Biochemist: An arginine follows a pair of prolines on a loop of our target, a single-stranded DNA-binding protein from an uncultured Caudovirales phage.

The target reads: MAFKFNPNAAEDRKYVSKAGTYTATVQASKQDYLPPRADLYARITFVTSEGETVFGDLFAKPDKNGGHERLEQFLAATASDEEIKEYVAGGELEVDESFLERILARAKGRTLKVRVTERKYTKKDGTEGVAYQASFFTRLPGGPAANPF

The starting helical minibinder reads: MLKVDKKQLKAAKKHLKAKKEAGPKEFDPIELILIEESFEETEDEIKAKKKLTKKEKEYLKDTLKLYEDFLAFMGKKEKLKEVKKLEKLLEKL

Predicted starting complex, target first:
């Protein structure tokens, strides 16, 4: 049996291509600024238990209702019991670059449930495309995996 | 909600410059969706004649101009026309 050598096989990623709920680990994150308003957000790379990649986004600005529903879901899903006490004790939380960096550094390597949703968009040629996004976060029954360090 | 932040604006300018220097446009579909949602929100606020402070108006002018430059680089002629129209509406506020 012959095979075709792919020198980039270790760097080729498989992406989640079906909506649903997955058990996933926070692999990486980076902060960025979204046009046109340059809104601060963090893009999170999740890897599912089956090895597929999907992204989620957390914005520093409040949502339409003035709250931070997705951020709160993420914190509840990834924070240890001690960290939850810290966030509660702090009263109002200022969501800025430093806060996002801290919560994402804590979350790295931890496991949660992510709900992946389909997002429809219009391609360059006018046809409909579908993309996938980690949109909702839920704490595992046993809580997040202990930080190995 | 529009927040004026000089540090954030500087970082956004640097980020967009880096994308232009990297060459070919790589469109993440989720990024495109998020950008369009943000643009629609901005458009709605301007069309509703939301009162903006002088600093907020200047900040938005700067960020829309950066977006315009990005769109021109990417060859997005129709969206570029929409952005320029929105810039004109913003000037009237």
């Amino acid at each position: 049996m012959a095979f075709k050598f792919n020198p980039n096989a270790a760097e080729d990623r498989k992406y989640v291509s079906k909506a649903g709920t997955y058990t996933a680990t926070v692999q990486a994150s980076k902060q960025d600024y979204l046009p046109p308003r340059a809104d601060l957000y963090a893009r999170i790379t999740f890897v599912t238990s089956e090895g597929e990649t999907v992204f989620g986004d957390l914005f520093a600005k409040p949502d339409k209702n003035g709250g931070h529903e997705r951020l709160e879901q993420f914190l509840a899903a990834t924070a240890s019991d001690e960290e939850i006490k810290e966030y509660v004790a702090g009263g109002e939380l200022e969501v800025d670059e430093s806060f996002l960096e801290r919560i994402l550094a804590r979350a790295k390597g931890r496991t949660l449930k992510v709900r992946v949703t389909e997002r429809k968009y219009t391609k360059k040629d006018g046809t409909e495309g579908v993309a996938y996004q980690a949109s909702f976060f839920t704490r595992l029954p046993g809580g997040p995996a202990a930080n190995p360090f | 909600m529009l927040k004026v932040d000089k540090k954030q604006l500087k970082a956004a300018k640097k980020h967009l410059k880096a994308k232009k220097e990297a060459g070919p446009k790589e469109f993440d579909p989720i990024e495109l969706i998020l950008i369009e949602e943000s643009f629609e929100e901005t458009e709605d606020e301007i069309k509703a004649k939301k009162k903006l402070t002088k600093k907020e108006k200047e900040y938005l002018k700067d960020t829309l101009k950066l977006y315009e430059d990005f769109l021109a680089f990417m060859g997005k002629k129709e969206k570029l026309k929409e952005v320029k129209k929105l810039e004109k509406l913003l000037e009237k506020l």

Structural biologist: That loop and nearby strands form the site. Every structure and binding effect here is computed, not measured.

Biochemist: We begin with Q8A+E31N. On binder helix 1, Gln8 touches target Tyr33 and hydrogen-bonds to Ala38's backbone; on helix 2, Glu31 grazes target Leu34 and Arg43. How does binding change?

Structural biologist: Predicted binding rises, making this the incumbent, the design later changes build on. Ala8 keeps Tyr33 without the hydrogen bond, Asn31 stays peripheral, and binder Ser38 now engages target Pro36 and Arg37. The loop may settle closer, though neither change earns separate credit.

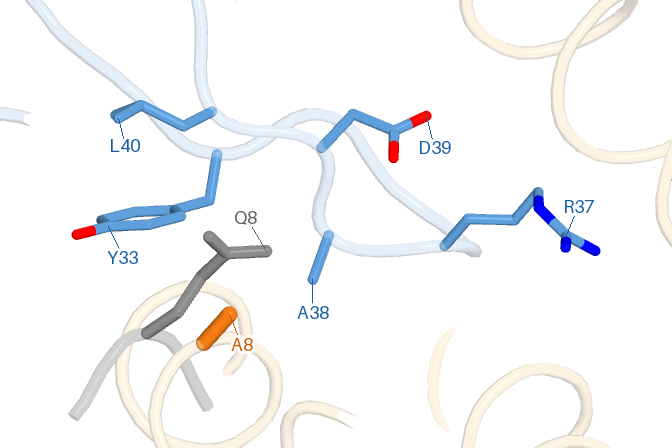
Q8A near target Tyr33 and Ala38, with the old side chain gray, the new orange and target residues blue. Only one of the repeated predictions is pictured each time, with dashes for its possible hydrogen bonds; some don't hold up in repeat predictions, and the text doesn't count them.

Biochemist: Helix 2's Ile30 rests against target Arg119, Ala131 and Gln133. Does I30N destabilize the association?

Structural biologist: No, the modelled association is more stable, and the change is kept. Asn30 hydrogen-bonds to target Tyr132's backbone, and binder Leu32 reaches target Tyr121. An amide probably satisfies a strand backbone group that isoleucine cannot.

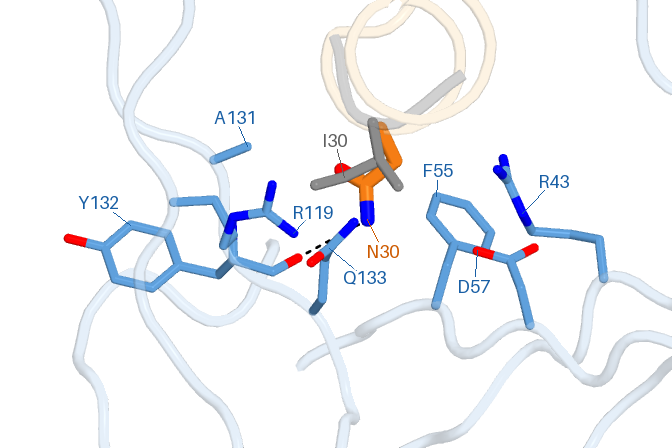
I30N beside target Arg119, Tyr132 and Gln133.

Biochemist: Helix 1's Ala18 has no lasting target contact; helix 3's Leu66 covers target Pro35 and Pro36. Does A18G+L66M disrupt association?

Structural biologist: Yes, severely, in the prediction. Met66 still meets both prolines, but binder His15 loses target Tyr33 and Leu34. Glycine may loosen helix 1, though methionine could share the blame.

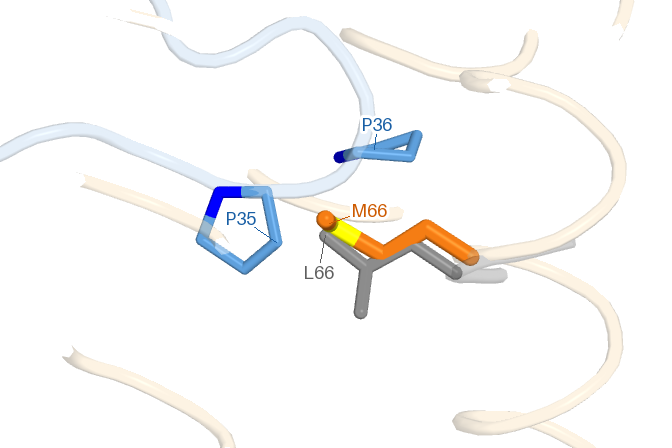
L66M beside target Pro35 and Pro36.

Biochemist: Helix 2's Thr42 hydrogen-bonds to target Arg37, and helix 3's Thr63 touches Pro36 and Arg37. Is T42L+T63Q an improvement?

Structural biologist: Yes, a predicted improvement, and the new incumbent. Both residues lie against Pro36 and Arg37, and Gln63 bonds to Arg37's backbone as binder Tyr59 lets go. Together, a nonpolar surface and a longer polar arm may fit the loop better.

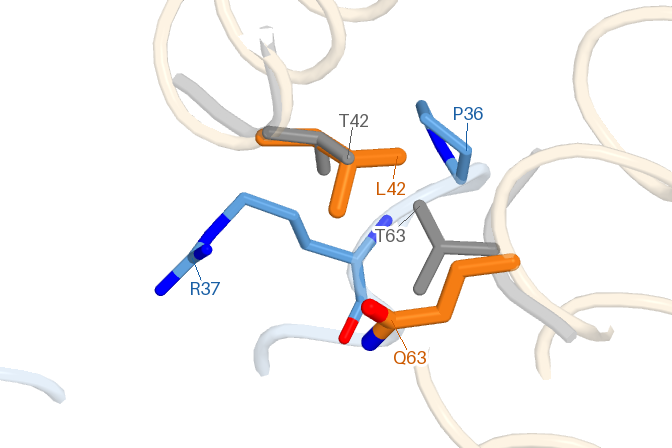
T42L+T63Q around target Pro36 and Arg37.

Biochemist: Helix 2's Glu41 forms salt bridges with target Arg37 and Lys61 but sits near Asp39. Would binding suffer with E41K?

Structural biologist: No, it is expected to hold steady, and the incumbent stays. Lys41 still touches Arg37; losing the bridges perhaps offsets relief from Asp39's repulsion.

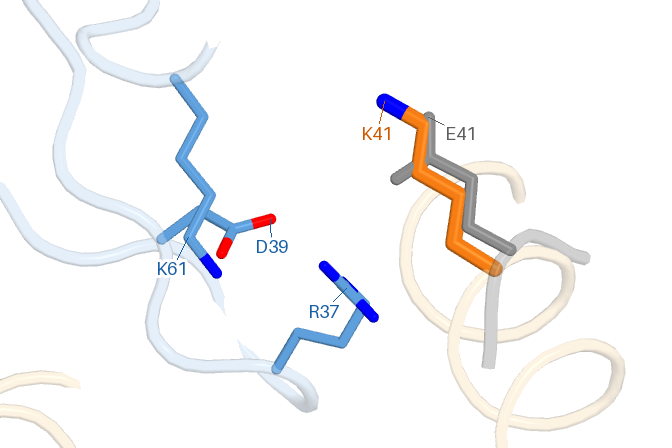
E41K among target Arg37, Asp39 and Lys61.

Biochemist: Lys76, in a binder loop, only brushes target Thr122. Is binding gained or reduced with K76L?

Structural biologist: Reduced, by prediction. Leu76 finds no stable partner, and binder His15 and Gln63 lose some packing. The local contacts don't explain why.

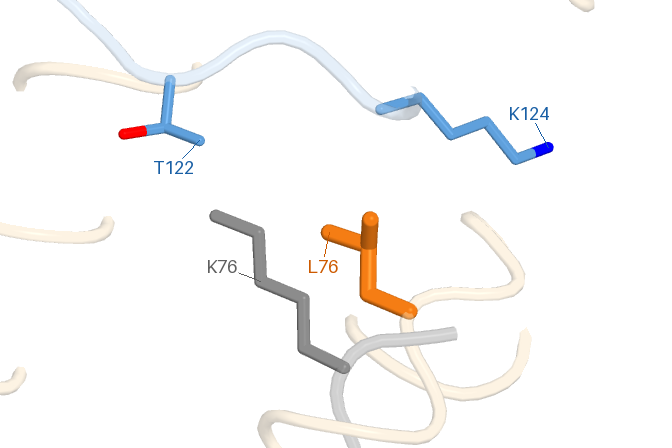
K76L near target Thr122 and Lys124.

Biochemist: Helix 2's Ser38 touches target Pro36 and bonds to Arg37's backbone. What does S38D do?

Structural biologist: It sharply erodes predicted binding. Asp38 gains salt bridges to target Arg37 and Lys61, but loses the backbone bond and approaches target Asp39. This spot seems to prefer a small, neutral hydroxyl.

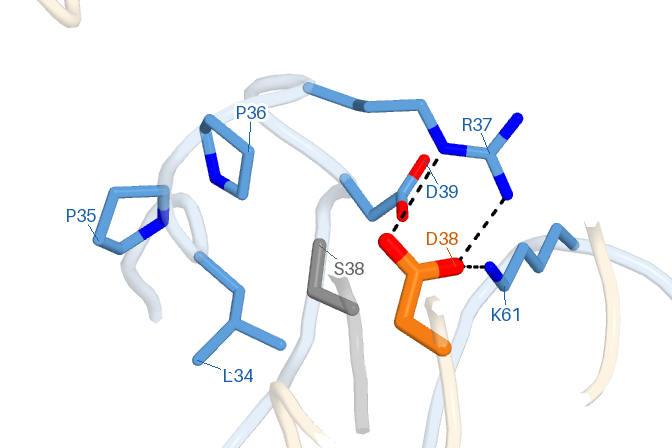
S38D near target Pro36, Arg37, Asp39 and Lys61.

Biochemist: Glu26, in a binder loop, has no regular target partner. Does E26G make the complex less stable?

Structural biologist: No, computed stability is about the same, and the change isn't kept. Gly26 makes no lasting contact either, so there is probably little to lose.

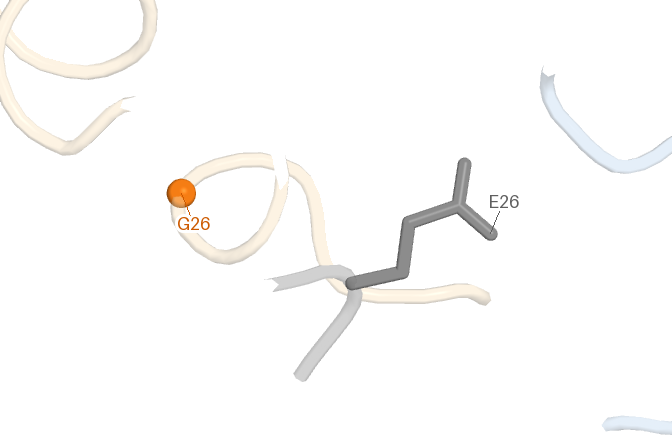
E26G, with the old binder laid onto the new pose and no target residue close enough to draw.

Biochemist: On helix 2, Ile33 meets target Arg119 and Tyr121, while Leu34 nestles among target Leu34, Tyr41, Asp57 and Phe59. Does I33Q+L34E disrupt association?

Structural biologist: Yes, the modelled association is disrupted. Gln33 merely skims Arg119; Glu34 forms a salt bridge with it but leaves Tyr41 and Asp57. The charge pair apparently cannot repay the lost hydrophobic packing.

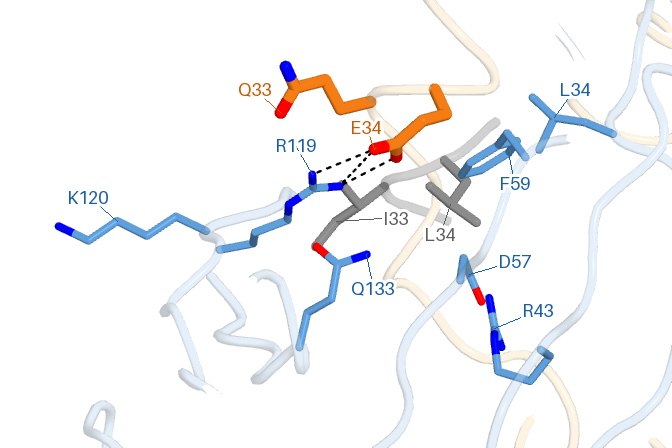
I33Q+L34E facing target Leu34, Asp57, Phe59 and Arg119.

Biochemist: Helix 1's Ala12 fits against target Tyr33, Pro35 and Ala38, and helix 2's Ile35 against Pro35. Does A12V+I35L improve binding?

Structural biologist: No, it is a large predicted regression. Those contacts persist and Leu35 adds target Leu34, yet binder His15 loses its bonds to target Asp32 and Tyr33. Extra bulk or altered branching may displace helix 1.

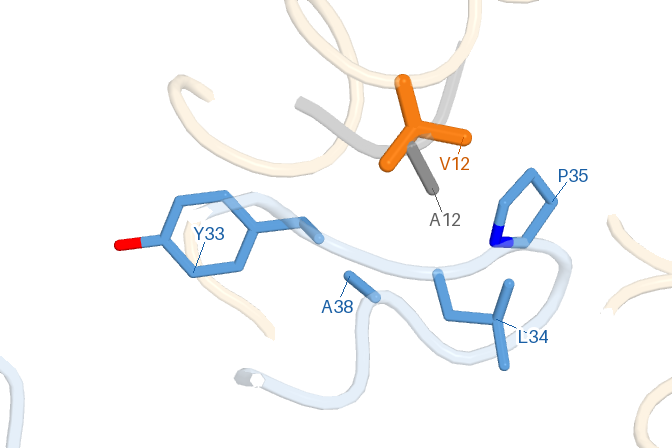
A12V against target Tyr33, Pro35 and Ala38.

Biochemist: Binder Asn30 and Gln63 bond to the backbones of target Tyr132 and Arg37, respectively. Would binding suffer with N30M+Q63W?

Structural biologist: Yes, it is predicted to suffer greatly. Met30 lies along target Arg119 and Gln133, and Trp63 covers the prolines, but both backbone bonds vanish. Packing seems a poor substitute, though this round cannot apportion the damage.

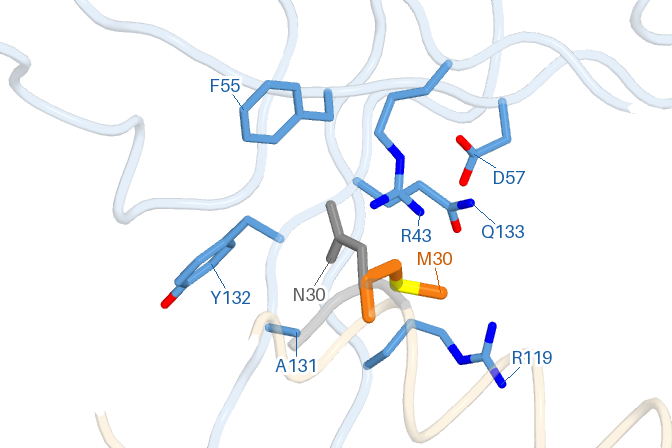
N30M beside target Arg119, Tyr132 and Gln133.

Biochemist: Back to binder Ala12, tucked among target Tyr33, Pro35 and Ala38. Is binding gained or reduced with A12Y?

Structural biologist: Greatly reduced, in the model. Tyr12 retains only Pro35, and binder His15 again sheds contacts. The ring is probably too big for the space.

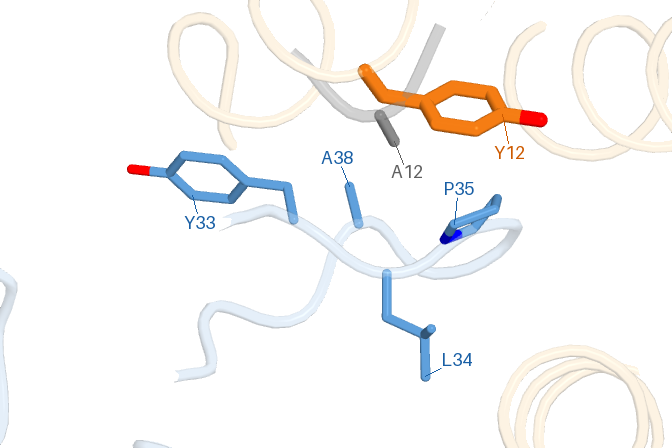
A12Y near target Tyr33, Pro35 and Ala38.

Biochemist: Helix 1's Leu16 grazes target Pro35, while binder Ser38 holds target Pro36 and Arg37. How does L16F+S38M affect binding?

Structural biologist: Computed binding falls steeply. Phe16 has no settled contact; Met38 spreads over target Leu34, Pro36, Arg37 and Phe59 without serine's backbone bond. That loss may matter, as with aspartate, though Phe16 could contribute.

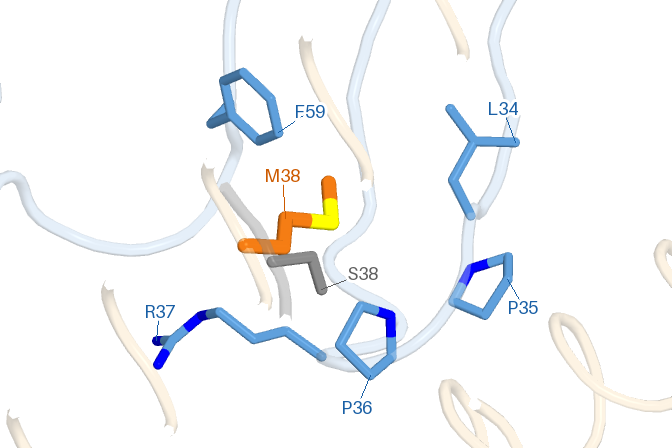
S38M among target Leu34, Pro36, Arg37 and Phe59.

Biochemist: Binder Glu26 stays clear of the target, and binder Ile35 touches target Pro35. Does E26F+I35W destabilize the association?

Structural biologist: Yes, the predicted complex is far less stable. Phe26 remains unengaged, and Trp35 adds target Leu34 while binder Ala12 and His15 lose contacts. Tryptophan may crowd helix 1, but its effect isn't isolated.

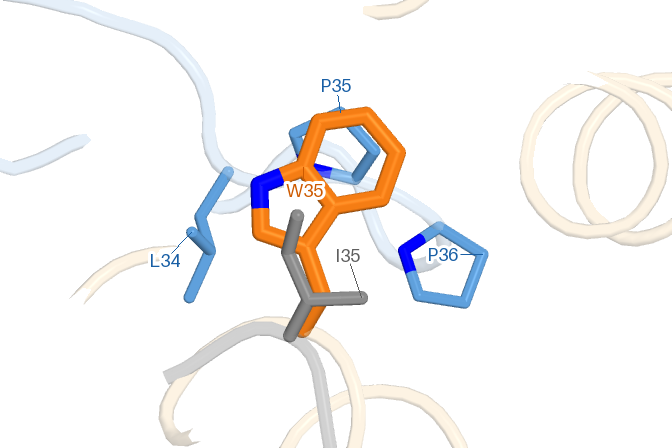
I35W beside target Leu34, Pro35 and Pro36.

Biochemist: Helix 3's Tyr59 now only skims target Arg37 and Ala38. Does Y59F disrupt association?

Structural biologist: No, modelled association is essentially unaffected, and the incumbent stands. Phe59 makes no persistent contact, suggesting the hydroxyl is dispensable here.

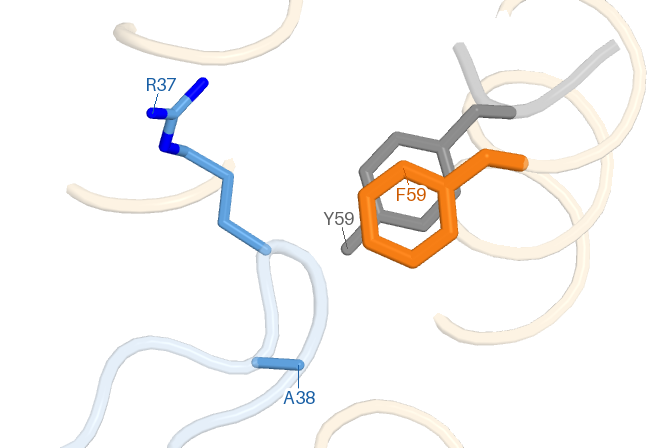
Y59F near target Arg37 and Ala38.

Biochemist: Binder Ala8 sits against target Tyr33. Is A8E an improvement?

Structural biologist: No, a major regression is predicted. Glu8 only brushes target Tyr33, Arg37 and Ala38, and binder His15 loses contacts. A charge without a firm partner is probably costly here.

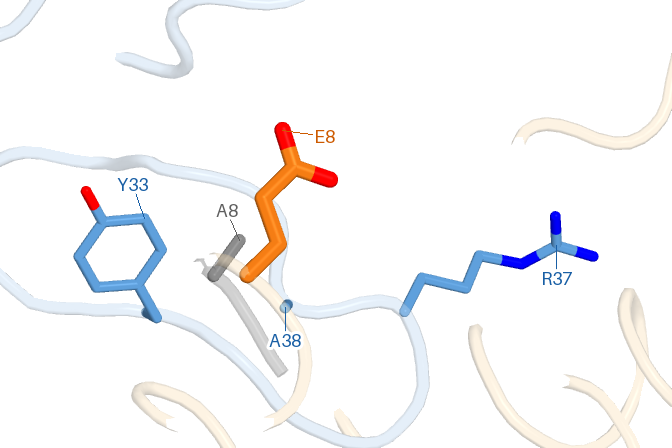
A8E near target Tyr33, Arg37 and Ala38.

Biochemist: Helix 3's Met74 leans on target Lys124. Would binding suffer with M74W?

Structural biologist: No, predicted binding holds steady, so methionine stays. Trp74 adds target Lys123, while binder His15 loses its bond to target Asp32. Extra contact with flexible lysines may be worth little.

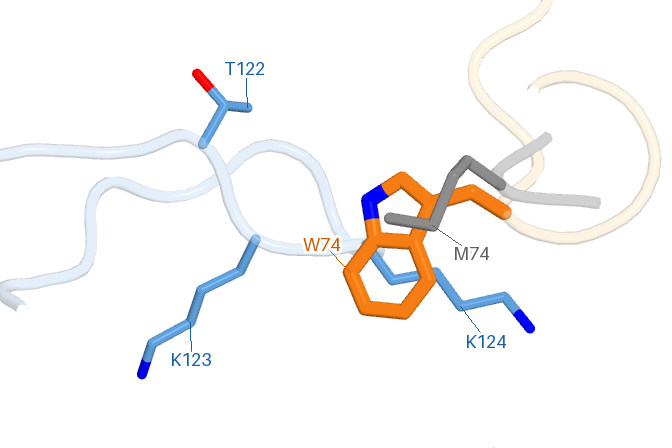
M74W beside target Thr122, Lys123 and Lys124.

Biochemist: Which design comes out best?

Structural biologist: The incumbent with Q8A+I30N+E31N+T42L+T63Q, predicted to bind far better than the start: MLKVDKKALKAAKKHLKAKKEAGPKEFDPNNLILIEESFEELEDEIKAKKKLTKKEKEYLKDQLKLYEDFLAFMGKKEKLKEVKKLEKLLEKL

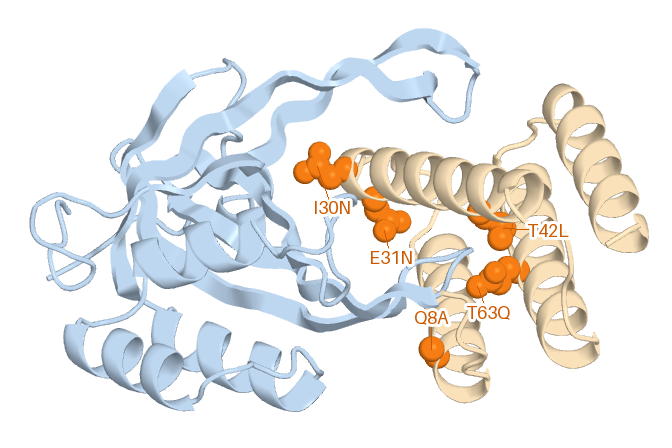
The final complex, with the target pale blue, the binder pale orange and side chains differing from the start as orange spheres.

Biochemist: So what does this target want from a binder?

Structural biologist: The predictions favor a close wrap around the target's Pro35–Arg37 loop. The binder supplies nonpolar Ile35, Leu42 and Leu66, plus neutral Ser38 and Gln63 for backbone hydrogen bonds. Along the target's strands, they favor an amide at binder position 30 and hydrophobic residues at 33 and 34. Binder Asp28, Glu37 and Glu45 pair with target arginines, though no round tests them.

On helix 1, the predictions favor alanines at 8 and 12, with His15 seated against target Asp32 through Pro35; many setbacks disturb that histidine. They disfavor bulk at 12, acids at 8 or 38 and, less certainly, reshaping position 35 or trading backbone bonds for larger hydrophobic side chains.